Q: The target is a DUF7668 domain-containing protein from Stenotrophomonas, possibly just one domain of it: MVRKDLHNETAVDDAFRPTLTWMADEIAAGRAPRASNVRLRTADTWDVIVDIVEDYGETLVSLPEAAWATSVSHWMGGHWHVLVDLYTAAEGQSDLVMDVSIAETEAGFEYILHLVYVP

The starting binder is a nanobody: QVQLVESGGGLVQAGGSLRLSCAASGFRLGFPLMGWYRQAPGKQRELVAAIRPDGITNYGDSVKGRFTISRGNAKNTVYLQMNSLSVEDTAVYYCARNTDWDYDPDDPDSMDYWGQGTQVTVSS

Computed backbone of the complex, before any changes:
């Protein structure tokens, strides 16, 4: 059972990490992360992410295990709002976050990629 | 608990400039629509300026061309540069933030978090 705590920011639950890692790795590879349980918020979300990452000017890398030490989750009363700290070759942990909403479904969880940006 | 703290308000002569700042603290929240709203005595709270992480901005009609909203180098910080101030700009200026991706910046009721406000007074 994933924690639902309105009052506290928490670590990202282990249940979310495989899918979130895959999403971050697809973004680092220059691909929009789409799957049956993973979608983007709007039709133009990917193009905006590409522009933001290009403007940032550093090269994203595959998400390391270290990302979970700093990434956060917050239960919003009907879904989780997750910020995953992204990594670049030059910096290690970057200023970029991957912003994802996660909802429970009968089959598990649905992931909505909102944006990649500097908060 | 999320807090918004405004600074930079005060008294300025007409034609002058001020720079307001707002910093959010507490939980790390997602996509921050951050913005400035103002309320003069006896008037409704109105949009001054709002900014999204993707760079899209919105301005109130009465401030367009004179005020500029920007994101700061520090995370979760926004600034409002106010130039060519007039007596009509006298108000309490509030920083506000929304984390709902389906929002209307022109509607103050759509904002989730508010600062306590900072007074701006423009003397003639």
């Amino acid at each position: 059972m994933v924690r639902k705590d309105l009052h506290n920011e928490t670590a990202v639950d282990d249940a979310f990490r495989p899918t979130l890692t895959w999403m971050a790795d697809e973004i680092a590879a220059g691909r929009a992360p789409r799957a049956s349980n993973v979608r983007l918020r709007t039709a133009d979300t990917w193009d905006v992410i590409v522009d933001i990452v290009e403007d940032y000017g550093e090269t994203l890398v595959s998400l390391p295990e270290a990302a979970w030490a700093t990434s956060v989750s917050h239960w919003m009363g009907g879904h989780w709002h997750v910020l995953v700290d992204l990594y670049t070759a030059a910096e290690g942990q970057s200023d970029l976050v991957m912003d994802v909403s996660i909802a429970e479904t009968e089959a598990g969880f649905e992931y909505i990629l909102h944006l990649v940006y500097v908060p | 608990q999320v807090q918004l703290v405004e600074s930079g308000g005060g008294l300025v002569q007409a034609g002058g400039s001020l720079r307001l700042s707002c910093a959010a603290s507490g939980f790390r929240l997602g996509f921050p629509l951050m913005g400035w709203y103002r309320q003069a005595p006896g008037k409704q709270r109105e949009l001054v300026a709002a900014i999204r992480p993707d760079g899209i901005t919105n301005y109130g009609d009465s401030v367009k061309g004179r005020f500029t909203i920007s994101r700061g180098n520090a995370k979760n910080t926004v600034y409002l540069q106010m130039n060519s101030l007039s007596v009509e700009d006298t108000a309490v200026y509030y920083c506000a933030r929304n984390t709902d991706w389906d929002y209307d910046p022109d509607d103050p009721d759509s904002m989730d978090y508010w600062g306590q406000g900072t007074q701006v007074t423009v003397s003639s």

How does it sit?

A: Numbering each chain sequentially, CDR1 residues F27, R28, L29 and F31 stretch from the target's H7–E9 loop across its strands to Y117. W101 in CDR3 lies against target R41, D99, H114 and L115. Framework R71 and K75 reach the target's C-terminus, and K75 pairs with target D95. All structures and outcomes here are computer predictions, not measurements.

Q: The first round makes F27→G, R28→K and P53→A. F27 rests on target H7–E9 and H74, R28 forms a salt bridge with target D85, and P53 meets target Y117. Is binding unaffected?

A: No, predicted binding rises, and this becomes the working design. K28 keeps the salt bridge and A53 still meets Y117, while G27 only grazes E9. Lysine or alanine may fit well enough to offset the lost ring, but their effects cannot be separated.

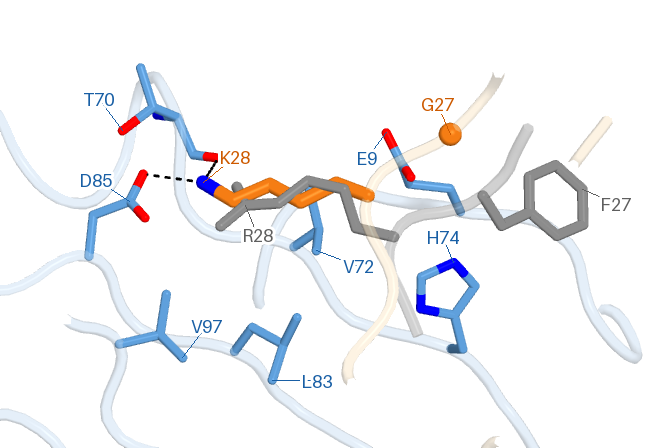
R28→K and F27→G near target E9, H74 and D85, with old side chains gray, new ones orange and target residues blue. In every panel, a dashed line is a polar contact in that particular model; the text follows the consensus of the predictions, so the two can differ.

Q: K28 pairs with target D85, and F31 now just brushes target Y117. What happens with K28→S and F31→T?

A: Modelled binding decreases. S28 hydrogen-bonds to target E9, and the T31 backbone to Y117, but the salt bridge disappears. Short, neutral serine probably cannot replace that charge pair.

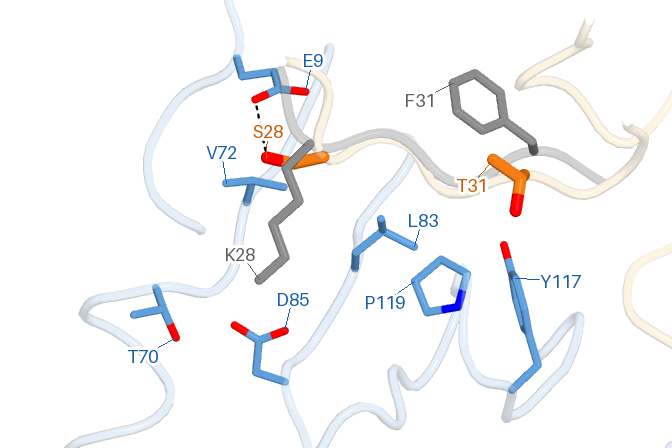
K28→S and F31→T near target E9, D85 and Y117.

Q: P32 skims target Y117, D54 skims target V48, I52 and L115, and W101 packs broadly, hydrogen-bonding to target D99. Do P32→A, D54→T and W101→S gain or lose affinity?

A: They lose a great deal of predicted affinity, and the binder cannot be placed reliably. Removing tryptophan's broad ring is the likeliest cause.

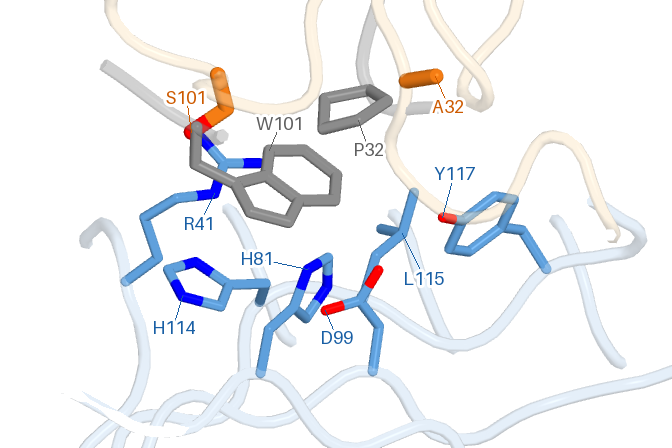
W101→S and P32→A laid onto the earlier pose, near target R41, D99, H114 and Y117.

Q: G30 lies lightly against target H81, L83, D99 and Y117, and D100 grazes target H79. Do G30→S and D100→Y undermine the working design?

A: Yes, computed binding weakens, although S30 contacts L83 and hydrogen-bonds to D99 and Y117, and Y100 meets target M76. These added contacts do not explain the loss. Glycine's small size or backbone freedom may matter.

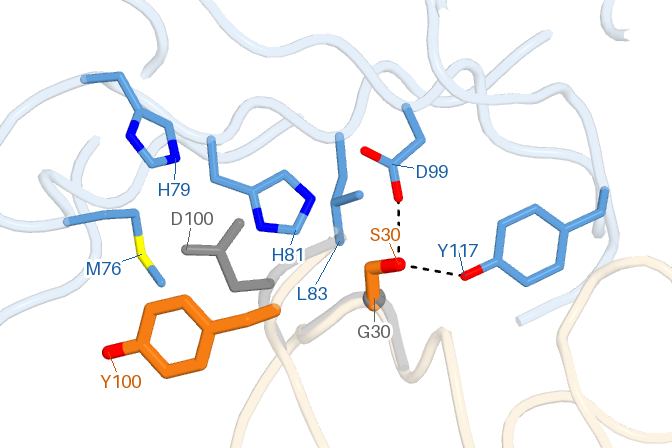
G30→S and D100→Y near target M76, L83, D99 and Y117.

Q: G27 hardly reaches target E9, and P32 hardly reaches target Y117. Would G27→A and P32→T leave binding unchanged?

A: No, it is predicted to drop. A27 adds little, T32 has no lasting contact, and binder W101 comes off Y117. Proline's rigidity may help shape CDR1.

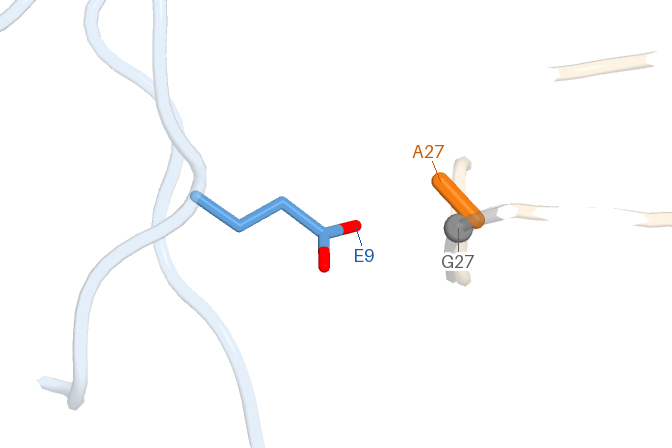
G27→A beside target E9.

Q: What happens with G27→P and F31→L, where the old residues just brush target E9 and Y117, respectively?

A: Predicted binding stays about level, so the working design stands. P27 still only brushes E9. L31 bonds to Y117 through its backbone and touches target P119, but these and other new contacts bring no clear benefit.

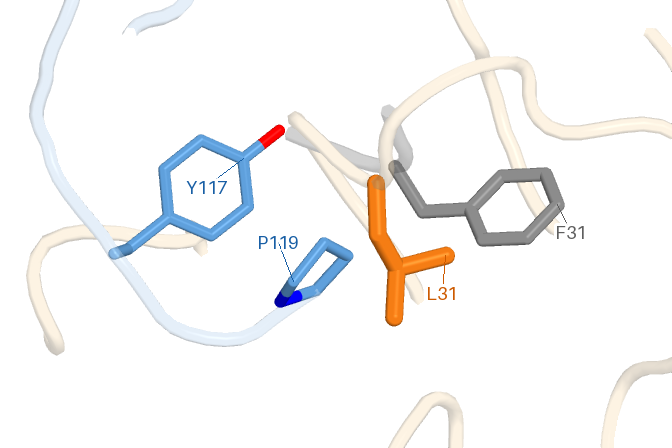
F31→L beside target Y117 and P119.

Q: L29 leans on target H74, while F31 skims target Y117. Is affinity gained or lost with L29→Y and F31→I?

A: Neither, by prediction, and they are not kept. Y29 retains H74 and bonds to the target H7 backbone. I31 makes a backbone bond to Y117 and meets target P119, while binder W101 loses Y117. Gains and losses may cancel.

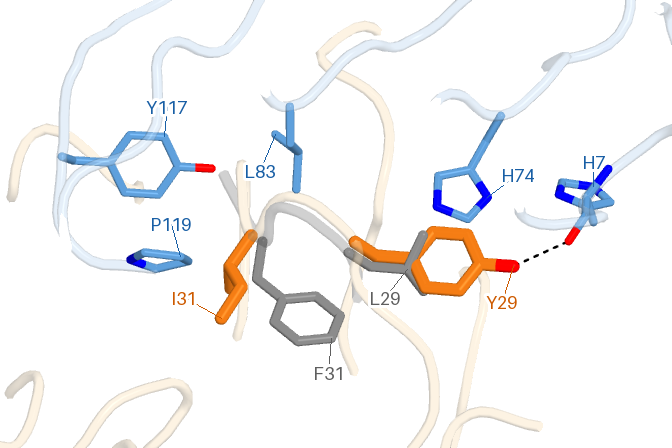
L29→Y and F31→I near target H7, H74, Y117 and P119.

Q: G27 grazes target E9, and P105 has no stable target contact. Do G27→F and P105→Y undercut the working design?

A: No, they improve its predicted binding, and both are carried forward. The restored F27 covers target N8, E9 and H74. Binder K75 regains target P119, and W101 its hydrogen bond to target H114. The ring at 27 plausibly helps, though Y105 could contribute indirectly.

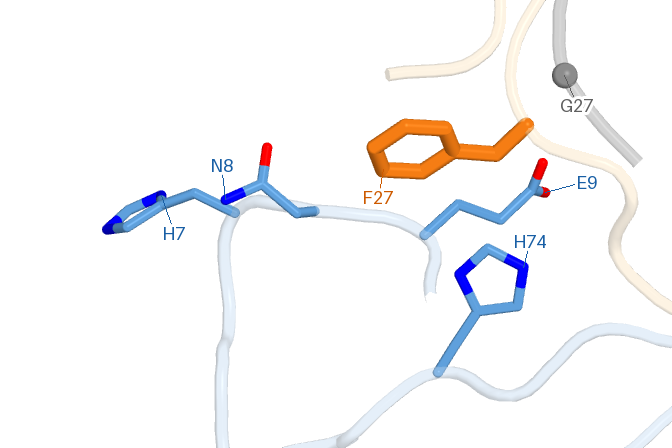
G27→F beside target H7, N8, E9 and H74.

Q: L29 contacts target H74, G30 sits close to target H81 and L83, and A53 meets target Y117. Is binding unaffected by L29→I, G30→R and A53→D?

A: No, modelled binding falls sharply, with no dependable pose to inspect. Arginine may crowd the space glycine occupies, or aspartate's charge may sit poorly against Y117.

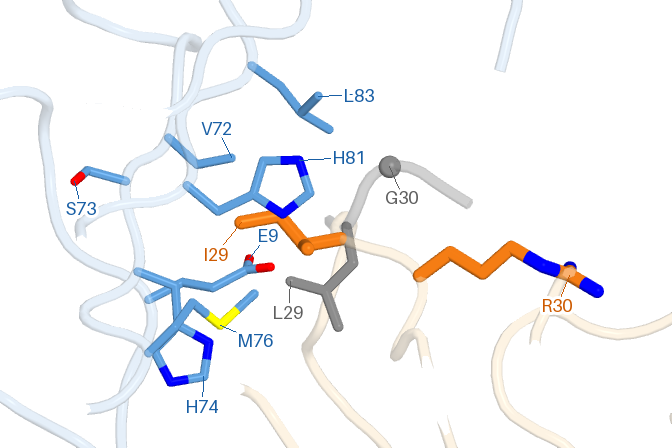
L29→I and G30→R near target H74, M76, H81 and L83.

Q: The F31 backbone now bonds to target Y117, and W101 spans target R41, D99, H114, L115 and Y117. What follows from F31→W and W101→K?

A: Expected binding decreases greatly, and no trustworthy pose emerges. Flexible lysine probably cannot replace a flat ring, especially near the target's positive R41. Extra bulk at 31 may also hurt.

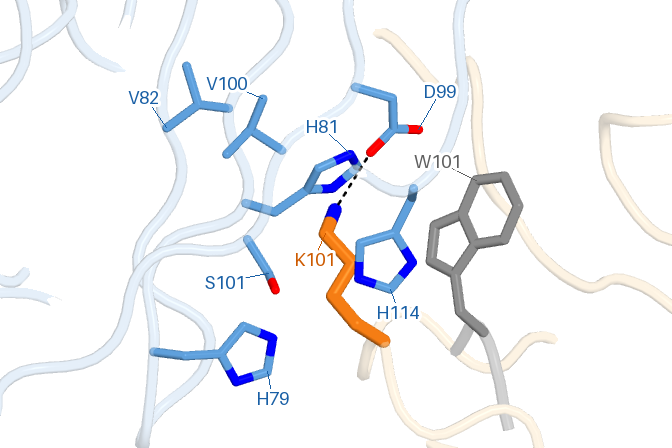
W101→K near target H81, D99 and H114.

Q: G30 lightly meets target H81, L83, D99 and Y117, and binder T99 skims target M76 and H81. Do G30→R and T99→I raise or lower affinity?

A: They lower predicted affinity steeply. R30 presses against target L83, Y117 and P119, and I99 against target H74 and M76. However, binder F27 loses target N8 and H74, and F31 loses its backbone bond, suggesting that arginine pushes CDR1 out of place.

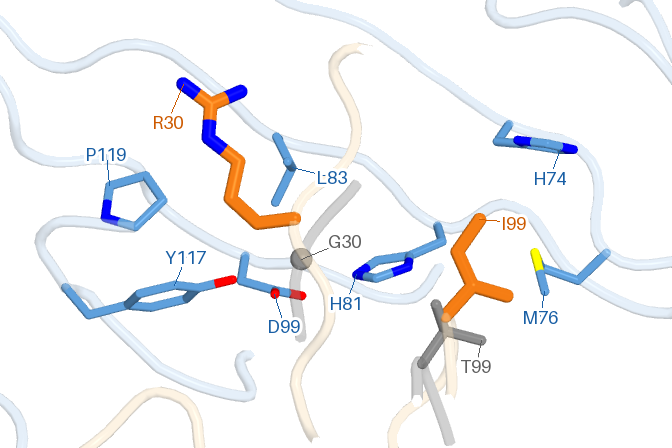
G30→R and T99→I near target H74, M76, L83 and Y117.

Q: Binder T99 only skims target M76 and H81, and Y105 has no lasting target contact. Do T99→D and Y105→P undermine the working design?

A: Yes, computed binding declines. The new aspartate's backbone bonds to H81, but binder L29 leaves target H74 and W101 loses its bond to target H114. Either the added charge or the proline could unsettle CDR3.

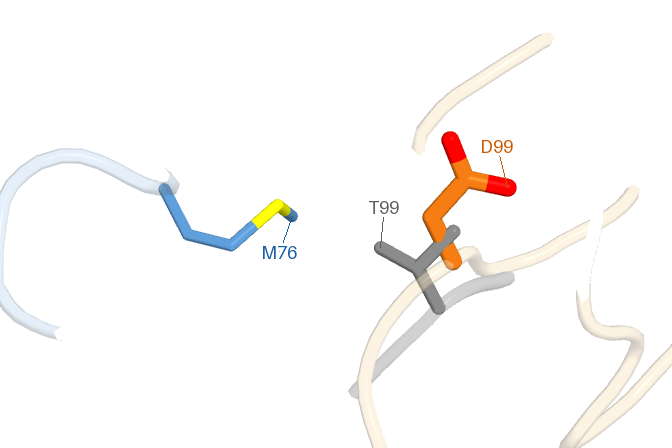
T99→D beside target M76.

Q: A53 touches target Y117, and W101 covers its broad patch, bonding to target H114. Would A53→P and W101→Y leave binding as it is?

A: No, predicted binding drops heavily, and the placement becomes uncertain. The starting design docks with P53, so suspicion falls on tyrosine, which is aromatic but lacks tryptophan's size and ring NH.

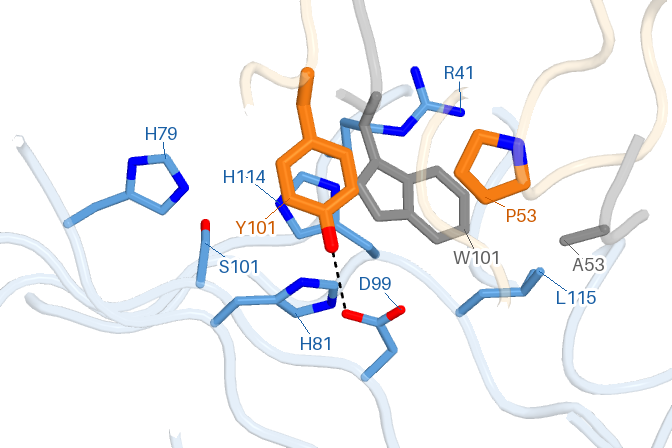
W101→Y and A53→P near target R41, D99, H114 and L115.

Q: Neither I56 nor N98 holds a steady contact with the target. What do I56→R and N98→T do?

A: Predicted binding increases, and both join the working design. Neither new residue engages the target consistently, and binder K28 loses its bond to the target T70 backbone, so the contacts leave this gain unexplained.

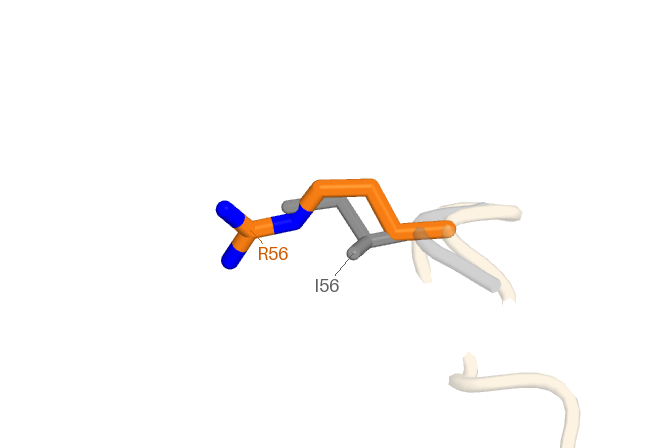
I56→R, with no target residue close enough to draw.

Q: F27 covers target H7–E9 and H74. K28 bonds to E9, lies along target V72 and L83, and pairs with target D85. Do F27→Y and K28→V gain or lose affinity?

A: The predicted loss is large. Y27 keeps the ring's contacts, but V28 merely grazes E9, H74 and L83, and binder R71 loses its bond to target V118. Losing lysine's reach and charge is the likely cause, as with serine there.

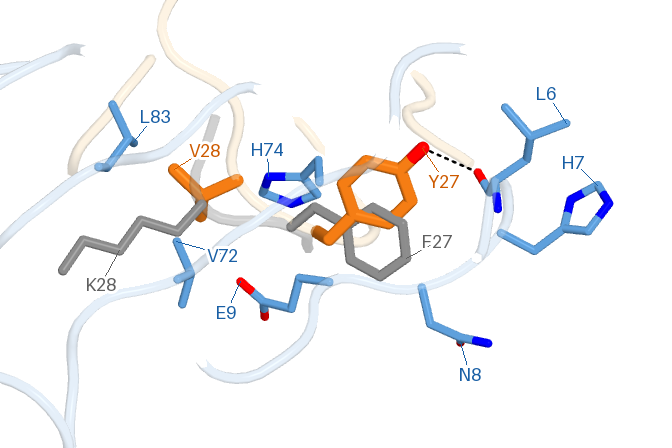
F27→Y and K28→V near target E9, V72, H74 and L83.

Q: F31 bonds through its backbone to target Y117, and binder T99 brushes target M76 and H81. Do F31→N and T99→V set the working design back?

A: No, modelled binding keeps pace, though neither mutation is adopted. V99 touches as lightly as threonine, while N31 keeps the bond and adds target P119. A backbone bond needs no particular side chain, which may explain the tolerance.

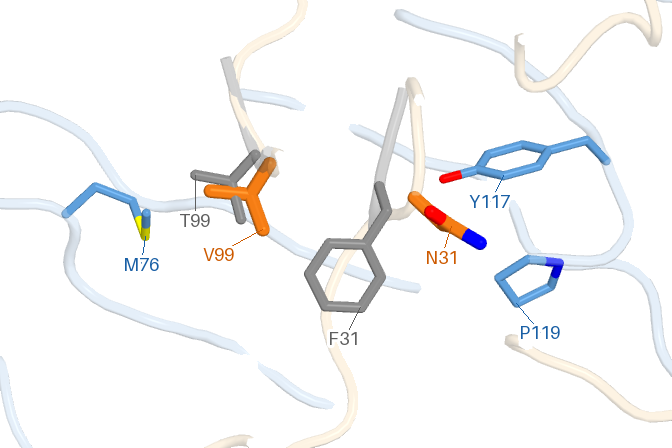
F31→N and T99→V near target M76, Y117 and P119.

Q: Which design ranks highest overall?

A: The one carrying R28→K, P53→A, I56→R, N98→T and P105→Y, with a confidently modelled interface and far better predicted binding than the start: QVQLVESGGGLVQAGGSLRLSCAASGFKLGFPLMGWYRQAPGKQRELVAAIRADGRTNYGDSVKGRFTISRGNAKNTVYLQMNSLSVEDTAVYYCARTTDWDYDYDDPDSMDYWGQGTQVTVSS

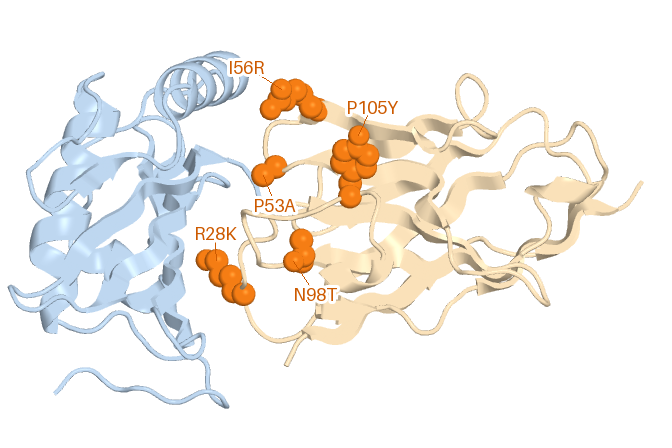
The final complex, target pale blue and binder pale orange, with side chains that differ from the start as orange spheres.

Q: What does this target want from a binder?

A: Mutations always come in groups here, so single-position preferences are inferences. The predictions favor tryptophan at 101, spread over target R41, D99, H114, L115 and Y117, and a long, positive side chain at 28 to reach target D85. They also favor phenylalanine at 27 against the target's H7–E9 loop, glycine at 30, proline at 32 and small alanine at 53. Binder L29 rests on target H74, while framework R71 and K75 hold target V118 and D95. R56, T98 and Y105 accompany predicted gains without steady contacts, and position 31 tolerates leucine, isoleucine or asparagine.

The predictions argue against replacing W101, even with tyrosine, putting a short, neutral residue at 28, or enlarging G30, even when that adds contacts.